A surface crowded with lysines and arginines poses an awkward problem: their charged tips need water or polar partners, while their aliphatic stems and the aromatic rings among them favor nonpolar company. A binder faces that mixture, spread over helices, strands and loops, at this site on a bacterial zinc finger Ogr/Delta-type domain-containing protein. Nothing here was measured; the structures and all effects on binding are computed predictions.

The target sequence: MTSQNPDCPYCGKTSVLTSSREVYGGRNFGPIYLCKCVPGYAYVGCHKDTIKPLGRLADKELRYWKKEAHAAFDPLWKSKKMKRGHAYGWLAEQLGISKEECHIGMFDVATCERVKYLCIAKMNSLAQNHQ

The starting minibinder, 94 residues long: GLQEMTAKQLFKTFKSALPSASEEFKKKVKDKFMLTDEDLEEIGQEVISMLDNFPSDSTLKEMIEFQDPLSDYFQVTKAQLEFLVFFMKLYMNQ

This is the structural model for those sequences.
């Protein structure tokens, strides 16, 4: 039994627990907490087999920047420039947080923007060769 | 083919295949994605959790189609799905 639905961080009103099919074209991937106060809505999913929210409700801008951050970060290890664990360790150090706290899915817009620019700069540095 | 495998089928296969994989198989996967042993265990558990959370009848094709909008809901990344696809292709072709 959960105590209360989380408040929407964008309008302050209590979010609504509903089916994810409201945001995924009728396809149900489980429950979400939803607020319709902004275009594209704000929402967050739940932990497996619970109604415990995974984090804060995210609007379209935050969802966009999380994707941008992943798109900039993942090539560091997928292009075989760095081991995956080392890439996360490096990023955590740049952000001043522990490796355990370094989860792009939990970052806010400002942090995701920082991740993107840090990773682009790192890739440029790794790609530079003398000659 | 692989695209039509459901989340339930993928869960059962992947969950059993990862711990029973040979050191040679694991080396191929680790080299493809620049993983340590710890990284392999971590991404493997992430993929198991992702598959367990999808509706049982969701196909891999649908998981890929909805990955982008689902990224905040399941904490699913494109890299995790790419890992799953590569792993399963390698596993099914050995």
């Amino acid at each position: 039994m959960t105590s209360q639905n989380p408040d929407c961080p964008y309008c302050g009103k209590t979010s609504v627990l509903t089916s994810s099919r409201e945001v995924y074209g009728g396809r149900n991937f489980g429950p979400i907490y939803l607020c319709k106060c902004v275009p594209g809505y704000a929402y967050v999913g739940c932990h497996k087999d619970t109604i415990k929210p995974l984090g804060r409700l995210a609007d379209k801008e935050l969802r966009y920047w999380k994707k941008e951050a992943h798109a900039a970060f993942d090539p560091l290890w997928k292009s075989k420039k760095m081991k995956r664990g080392h890439a996360y360790g490096w990023l955590a150090e740049q952000l001043g947080i522990s490796k355990e706290e370094c989860h792009i899915g939990m970052f806010d817009v400002a942090t995701c923007e920082r991740v993107k620019y840090l990773c682009i700069a790192k890739m440029n540095s790794l790609a530079q060769n003398h000659q | 083919g692989l695209q039509e495998m459901t989340a339930k089928q993928l869960f059962k296969t992947f969950k059993s295949a990862l711990p029973s994989a040979s050191e040679e198989f694991k080396k191929k996967v680790k080299d493809k994605f620049m993983l340590t042993d710890e990284d392999l265990e971590e991404i493997g558990q992430e993929v198991i959790s992702m598959l367990d959370n999808f509706p049982s009848d969701s196909t891999l094709k649908e998981m890929i189609e909805f990955q982008d909008p689902l990224s905040d809901y399941f904490q699913v990344t494109k890299a995790q799905l790419e890992f799953l696809v590569f792993f399963m292709k390698l596993y099914m072709n050995q």

The first design, E46S, shortens a glutamate in the binder's third helix. Its original partners are unknown because the starting design cannot be placed reliably on the target. The variant ranks lower and is no easier to place. Losing an acid against a basic surface may hurt, but that is a guess.

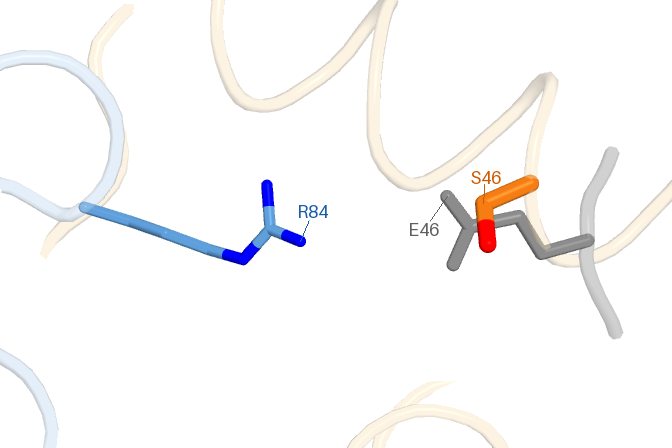
E46S near target Arg84, with the old side chain gray, the new one orange and target residues blue. Throughout, dashed lines are the polar contacts of just the one model drawn; the text follows the consensus of the predictions, so the two can differ.

D72Q replaces an aspartate in helix 4, also without known partners, with a neutral amide. This is predicted to diminish binding. The placement stays uncertain, so lost charge is again only a possible reason.

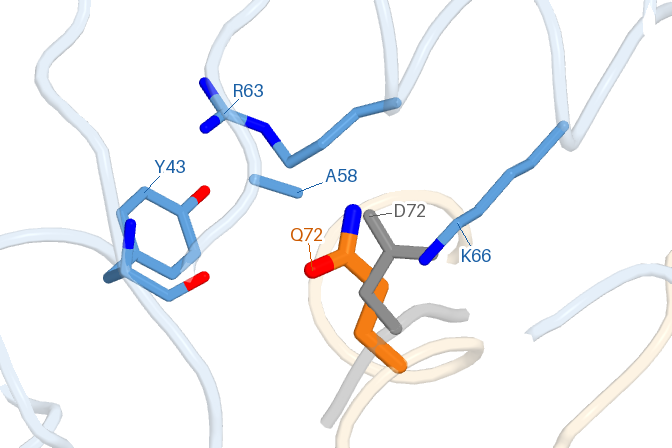
D72Q with target Tyr43, Ala58, Arg63 and Lys66.

F74Y adds a hydroxyl to a ring in helix 4 whose contacts are unresolved. It ranks lower than the start, and there is no dependable geometry to say why.

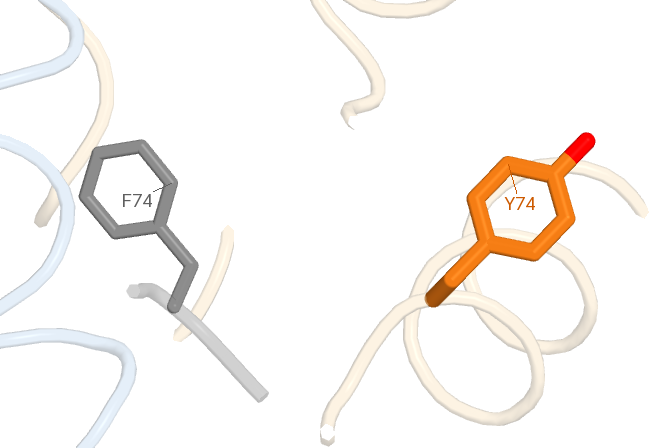
F74Y, with the old binder laid onto the new pose and no target residue near enough to draw.

E42Y trades a helix 3 acid, likewise of uncertain role, for an aromatic ring. Predicted binding diminishes, with no settled interface to explain it, so the start remains the best design so far.

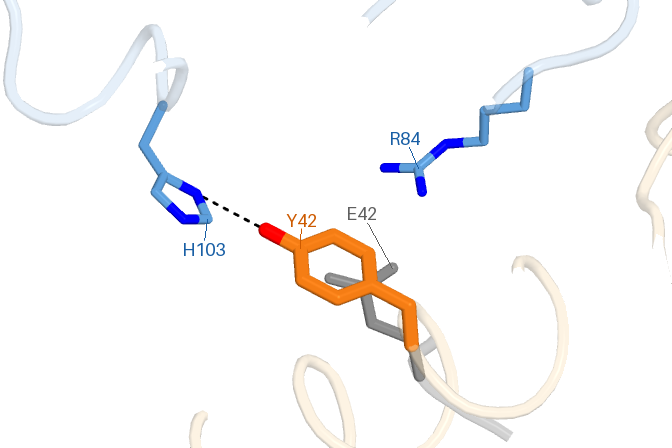
E42Y with target Arg84 and His103.

M34N puts a short amide in the loop after helix 2, where the methionine has no assignable contacts. This design ranks higher and is carried forward. The binder now has a credible placement, with its Asn34 lying against target Lys80 and Lys83 and hydrogen bonding to Lys83 and the backbone of Lys80 and Met82. Methionine's side chain cannot offer such bonds, which probably help fix the loop in position.

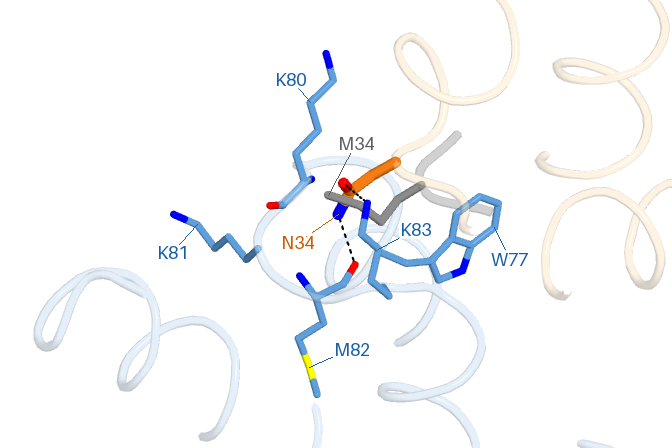
M34N with target Trp77 and Lys80 through Lys83.

S58L changes a serine, in the loop before helix 4, that only grazes target Phe29. The swap is predicted to boost binding greatly and is kept. Yet binder Leu58 itself only brushes target Arg27 and Phe29. Elsewhere, binder Tyr73 gains contact with target Ser20 and loses a hydrogen bond to the Phe29 backbone, while binder Leu70 leaves target Tyr24. A greasier side chain may suit this aromatic neighborhood, but the contacts do not explain so large a gain.

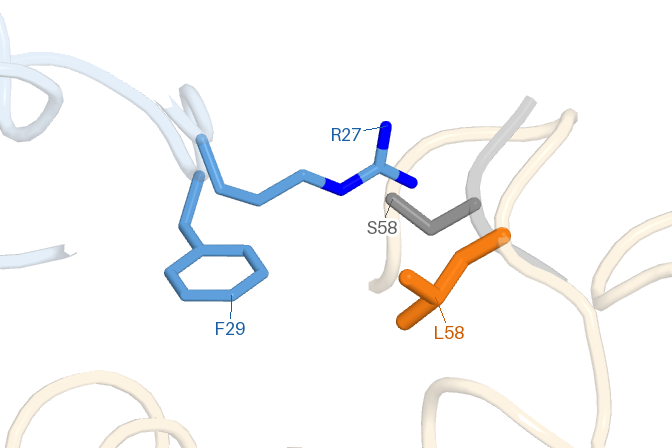
S58L with target Arg27 and Phe29.

I43L moves the branch point of a helix 3 side chain resting on target Arg84. The ranking is essentially unchanged, so isoleucine stays. Leucine reaches target Trp77 as well as Arg84, but either aliphatic shape seems adequate.

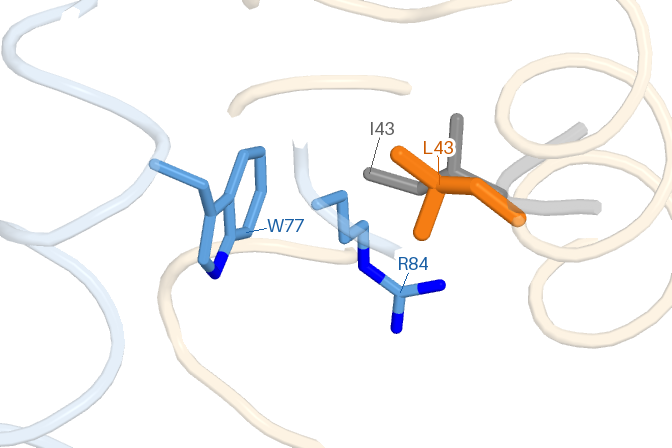
I43L with target Trp77 and Arg84.

S71Q lengthens a helix 4 residue that scarcely reaches target Lys67. The result ranks higher and becomes the best design so far. Glutamine lies against that lysine, and its extra reach plausibly outweighs the loss of a hydrogen bond from the backbone of binder Asp52 to target Lys48.

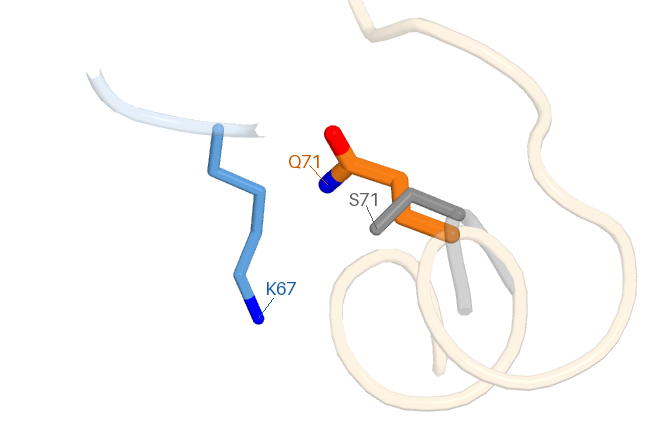
S71Q with target Lys67.

D39T replaces a helix 3 aspartate that sits against target Arg84 and hydrogen bonds to the backbone of Arg84 and Gly85. Predicted binding diminishes sharply, and the aspartate is retained. Threonine still touches Arg84 but loses the backbone bonds. A carboxylate is well suited to accepting bonds from neighboring backbone NH groups, which a shorter, neutral side chain probably cannot reproduce.

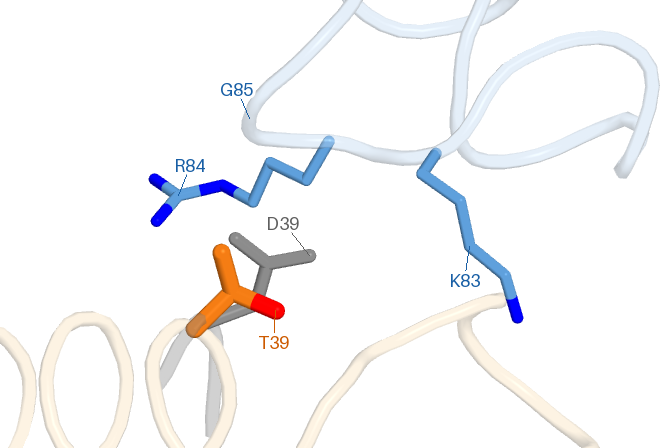
D39T with target Lys83, Arg84 and Gly85.

Y73I removes a helix 4 ring that contacts target Ser20, Val23, Tyr24, Phe29 and Tyr43 and hydrogen bonds to the Tyr24 backbone. The swap is predicted to boost binding and is carried forward. Isoleucine nestles against target Phe29, Ile32 and Tyr43, preserving this position's main-chain bond with target Gly45. Binder Asp57 also gains a salt bridge to target Arg27, and binder Leu58 settles onto Phe29. The compact side chain may let the surrounding interface seat better.

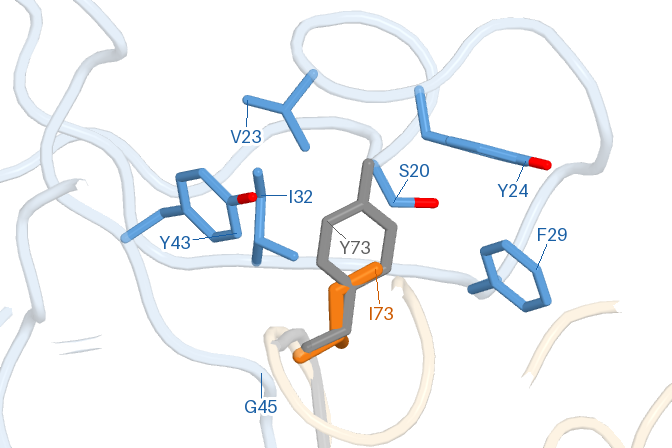
Y73I with target Ser20, Val23, Tyr24, Phe29, Ile32, Tyr43 and Gly45.

F66Y adds a hydroxyl to a helix 4 ring touching target Tyr24, Arg27 and Phe29. It ranks about level with the best design so far and is not adopted. Tyrosine keeps Arg27 and Phe29 but leaves Tyr24, which instead hydrogen bonds to binder Asp72, perhaps an even trade.

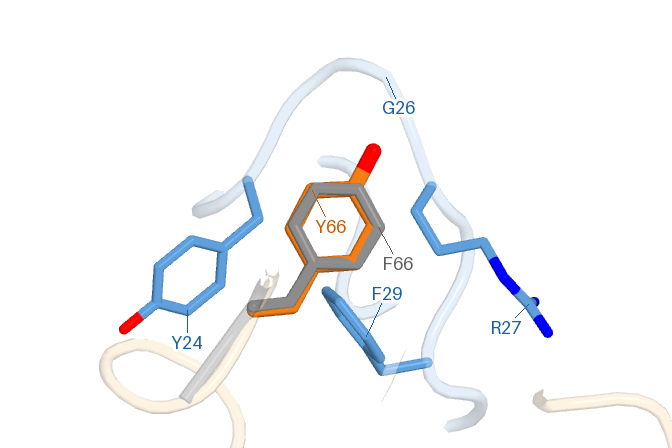
F66Y with target Tyr24, Gly26, Arg27 and Phe29.

L70F enlarges a helix 4 leucine that leans on target Phe29. The design ranks lower, so leucine stays. Phenylalanine still meets Phe29, and target Tyr24 passes from binder Phe66 to binder Ile73, but binder Asp57 and Glu62 lose their salt bridges to target Arg27. The added bulk likely disturbs that neighboring arrangement.

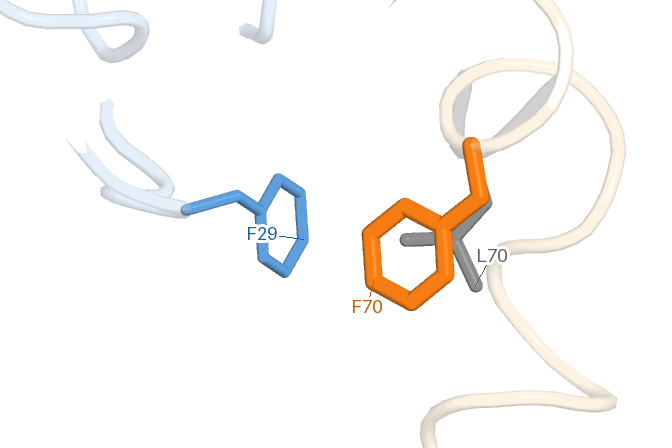
L70F with target Phe29.

F66V removes the binder ring lying against target Tyr24, Arg27 and Phe29. Predicted binding hardly moves, and phenylalanine is retained. Valine touches only Phe29, which binder Leu58 now leaves, while binder Asp72 and Ile73 pick up Tyr24. As with tyrosine here, neighbors appear to compensate.

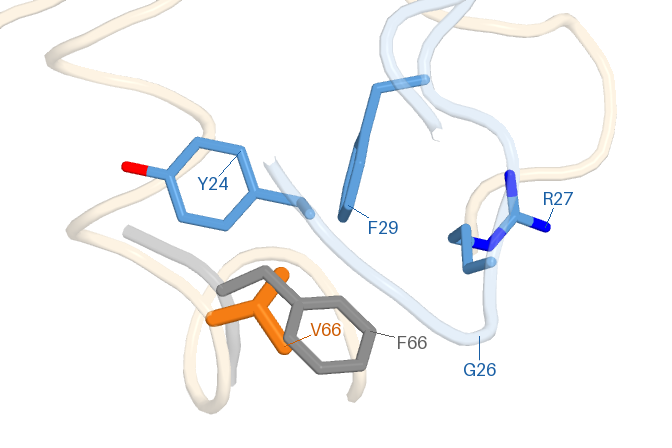
F66V with target Tyr24, Gly26, Arg27 and Phe29.

Q71F puts a ring in place of the binder glutamine resting on target Lys67. The two designs rank about equally, so glutamine stays. Phenylalanine spans target Lys66, Lys67 and His70, and binder Asp72 and Ile73 gain target Tyr24. However, binder Asp57 loses its bridge to target Arg27, and binder Phe66 leaves both Tyr24 and Arg27. Reaching farther than serine may matter more here than polarity.

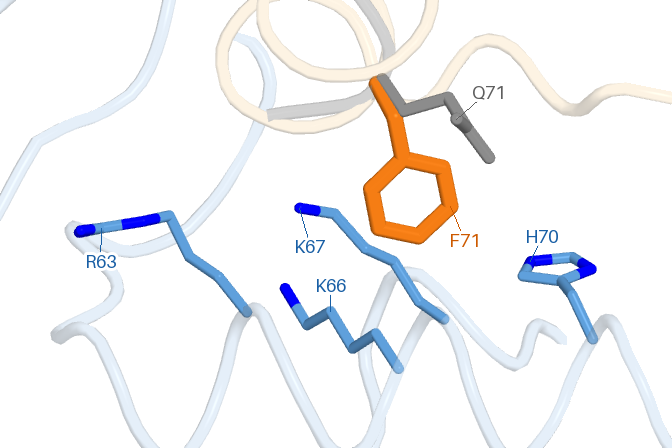
Q71F with target Arg63, Lys66, Lys67 and His70.

F74L trims the helix 4 ring that contacts target Phe29 and Leu54. There is no clear change in rank, and the swap is set aside. Leucine keeps only Leu54, which binder Gln75 now also contacts, while binder Ile73 trades target Ile32 for Ser20. A nonpolar side chain may suffice, though the earlier tyrosine, tried before the binder had a reliable placement, is hard to compare.

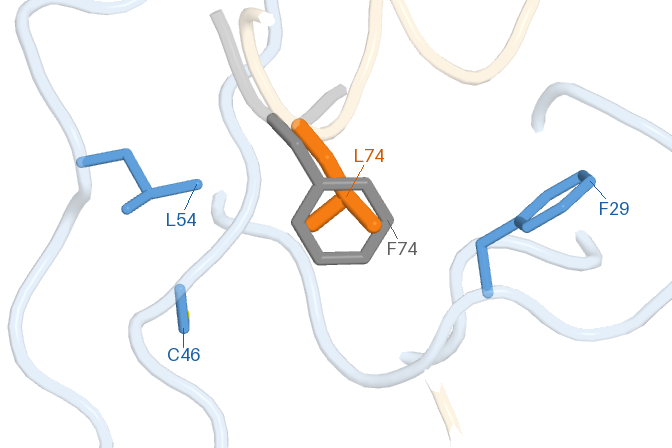
F74L with target Phe29, Cys46 and Leu54.

Q75G strips the side chain from a binder loop residue that skims target Val44, Leu54, Gly55, Arg56, Lys66, Gly105 and Met106. Predicted binding stays about the same, and glutamine remains. Glycine makes no consistent contact, suggesting that those glancing touches contribute little.

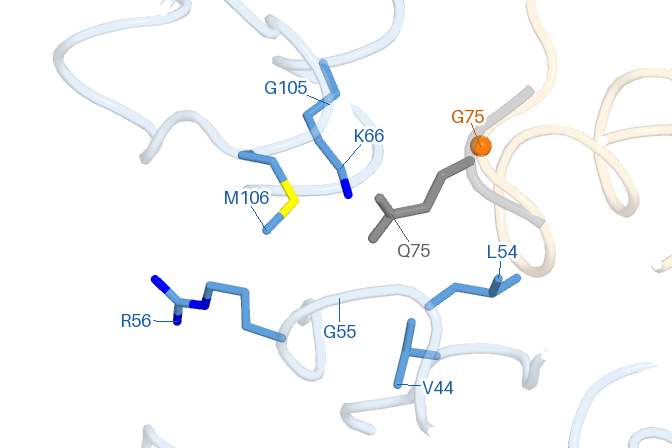
Q75G with target Val44, Leu54, Gly55, Arg56, Lys66, Gly105 and Met106.

D31E lengthens a helix 2 acid whose backbone hydrogen bonds to target Lys80. The ranking holds roughly steady, so aspartate is kept. The bond persists, as one would expect of a contact made through the main chain.

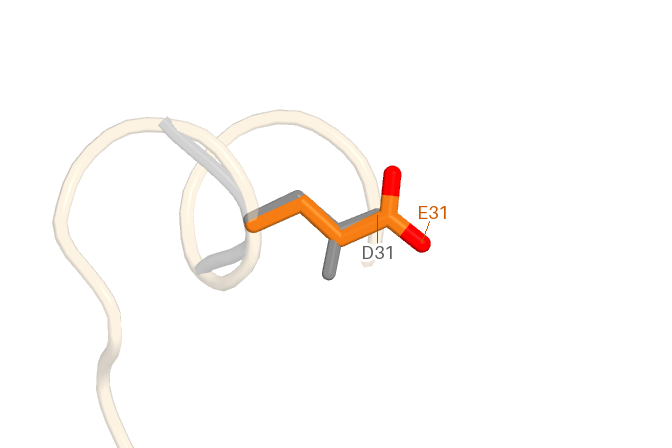
D31E, with no target residue near enough to draw.

The best design overall is M34N+S58L+S71Q+Y73I, which ranks far higher than the start and has a confidently modelled interface. Its sequence: GLQEMTAKQLFKTFKSALPSASEEFKKKVKDKFNLTDEDLEEIGQEVISMLDNFPSDLTLKEMIEFQDPLQDIFQVTKAQLEFLVFFMKLYMNQ

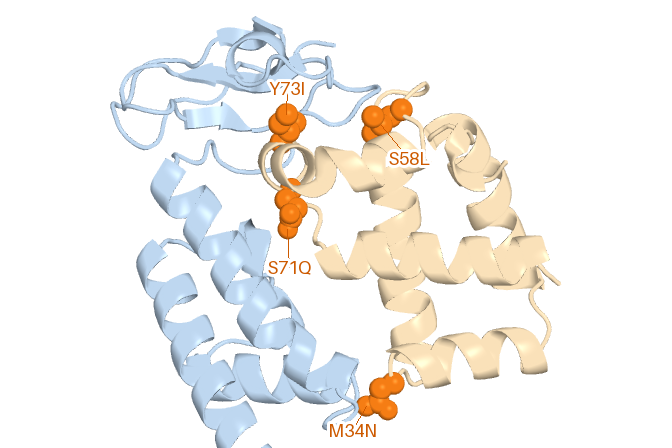
The whole final complex, with the target pale blue, the binder pale orange and side chains that differ from the start as orange spheres.

Along the target's Lys80 to Gly85 stretch, the predictions favor short polar side chains that bond to exposed backbone: asparagine at binder position 34 and, especially, aspartate at 39. Beside them, isoleucine or leucine at 43 covers target Arg84, which also pairs with binder Glu46 in the final model. Target Lys67 is best met by something longer than serine at binder position 71, alongside a salt bridge from binder Asp72.

Around target Phe29, the predictions favor medium-sized aliphatic residues, namely binder Leu58, Leu70 and Ile73, with binder Asp57 and Glu62 pairing with target Arg27. Binder positions 31, 66 and 75 tolerate the swaps tried, and 74 accepts leucine. The changes to avoid are aromatic bulk at 70 or 73 and loss of the carboxylate at 39. On less certain structural grounds, the predictions also disfavor tyrosine at 74 and giving up the acids at 42, 46 and 72.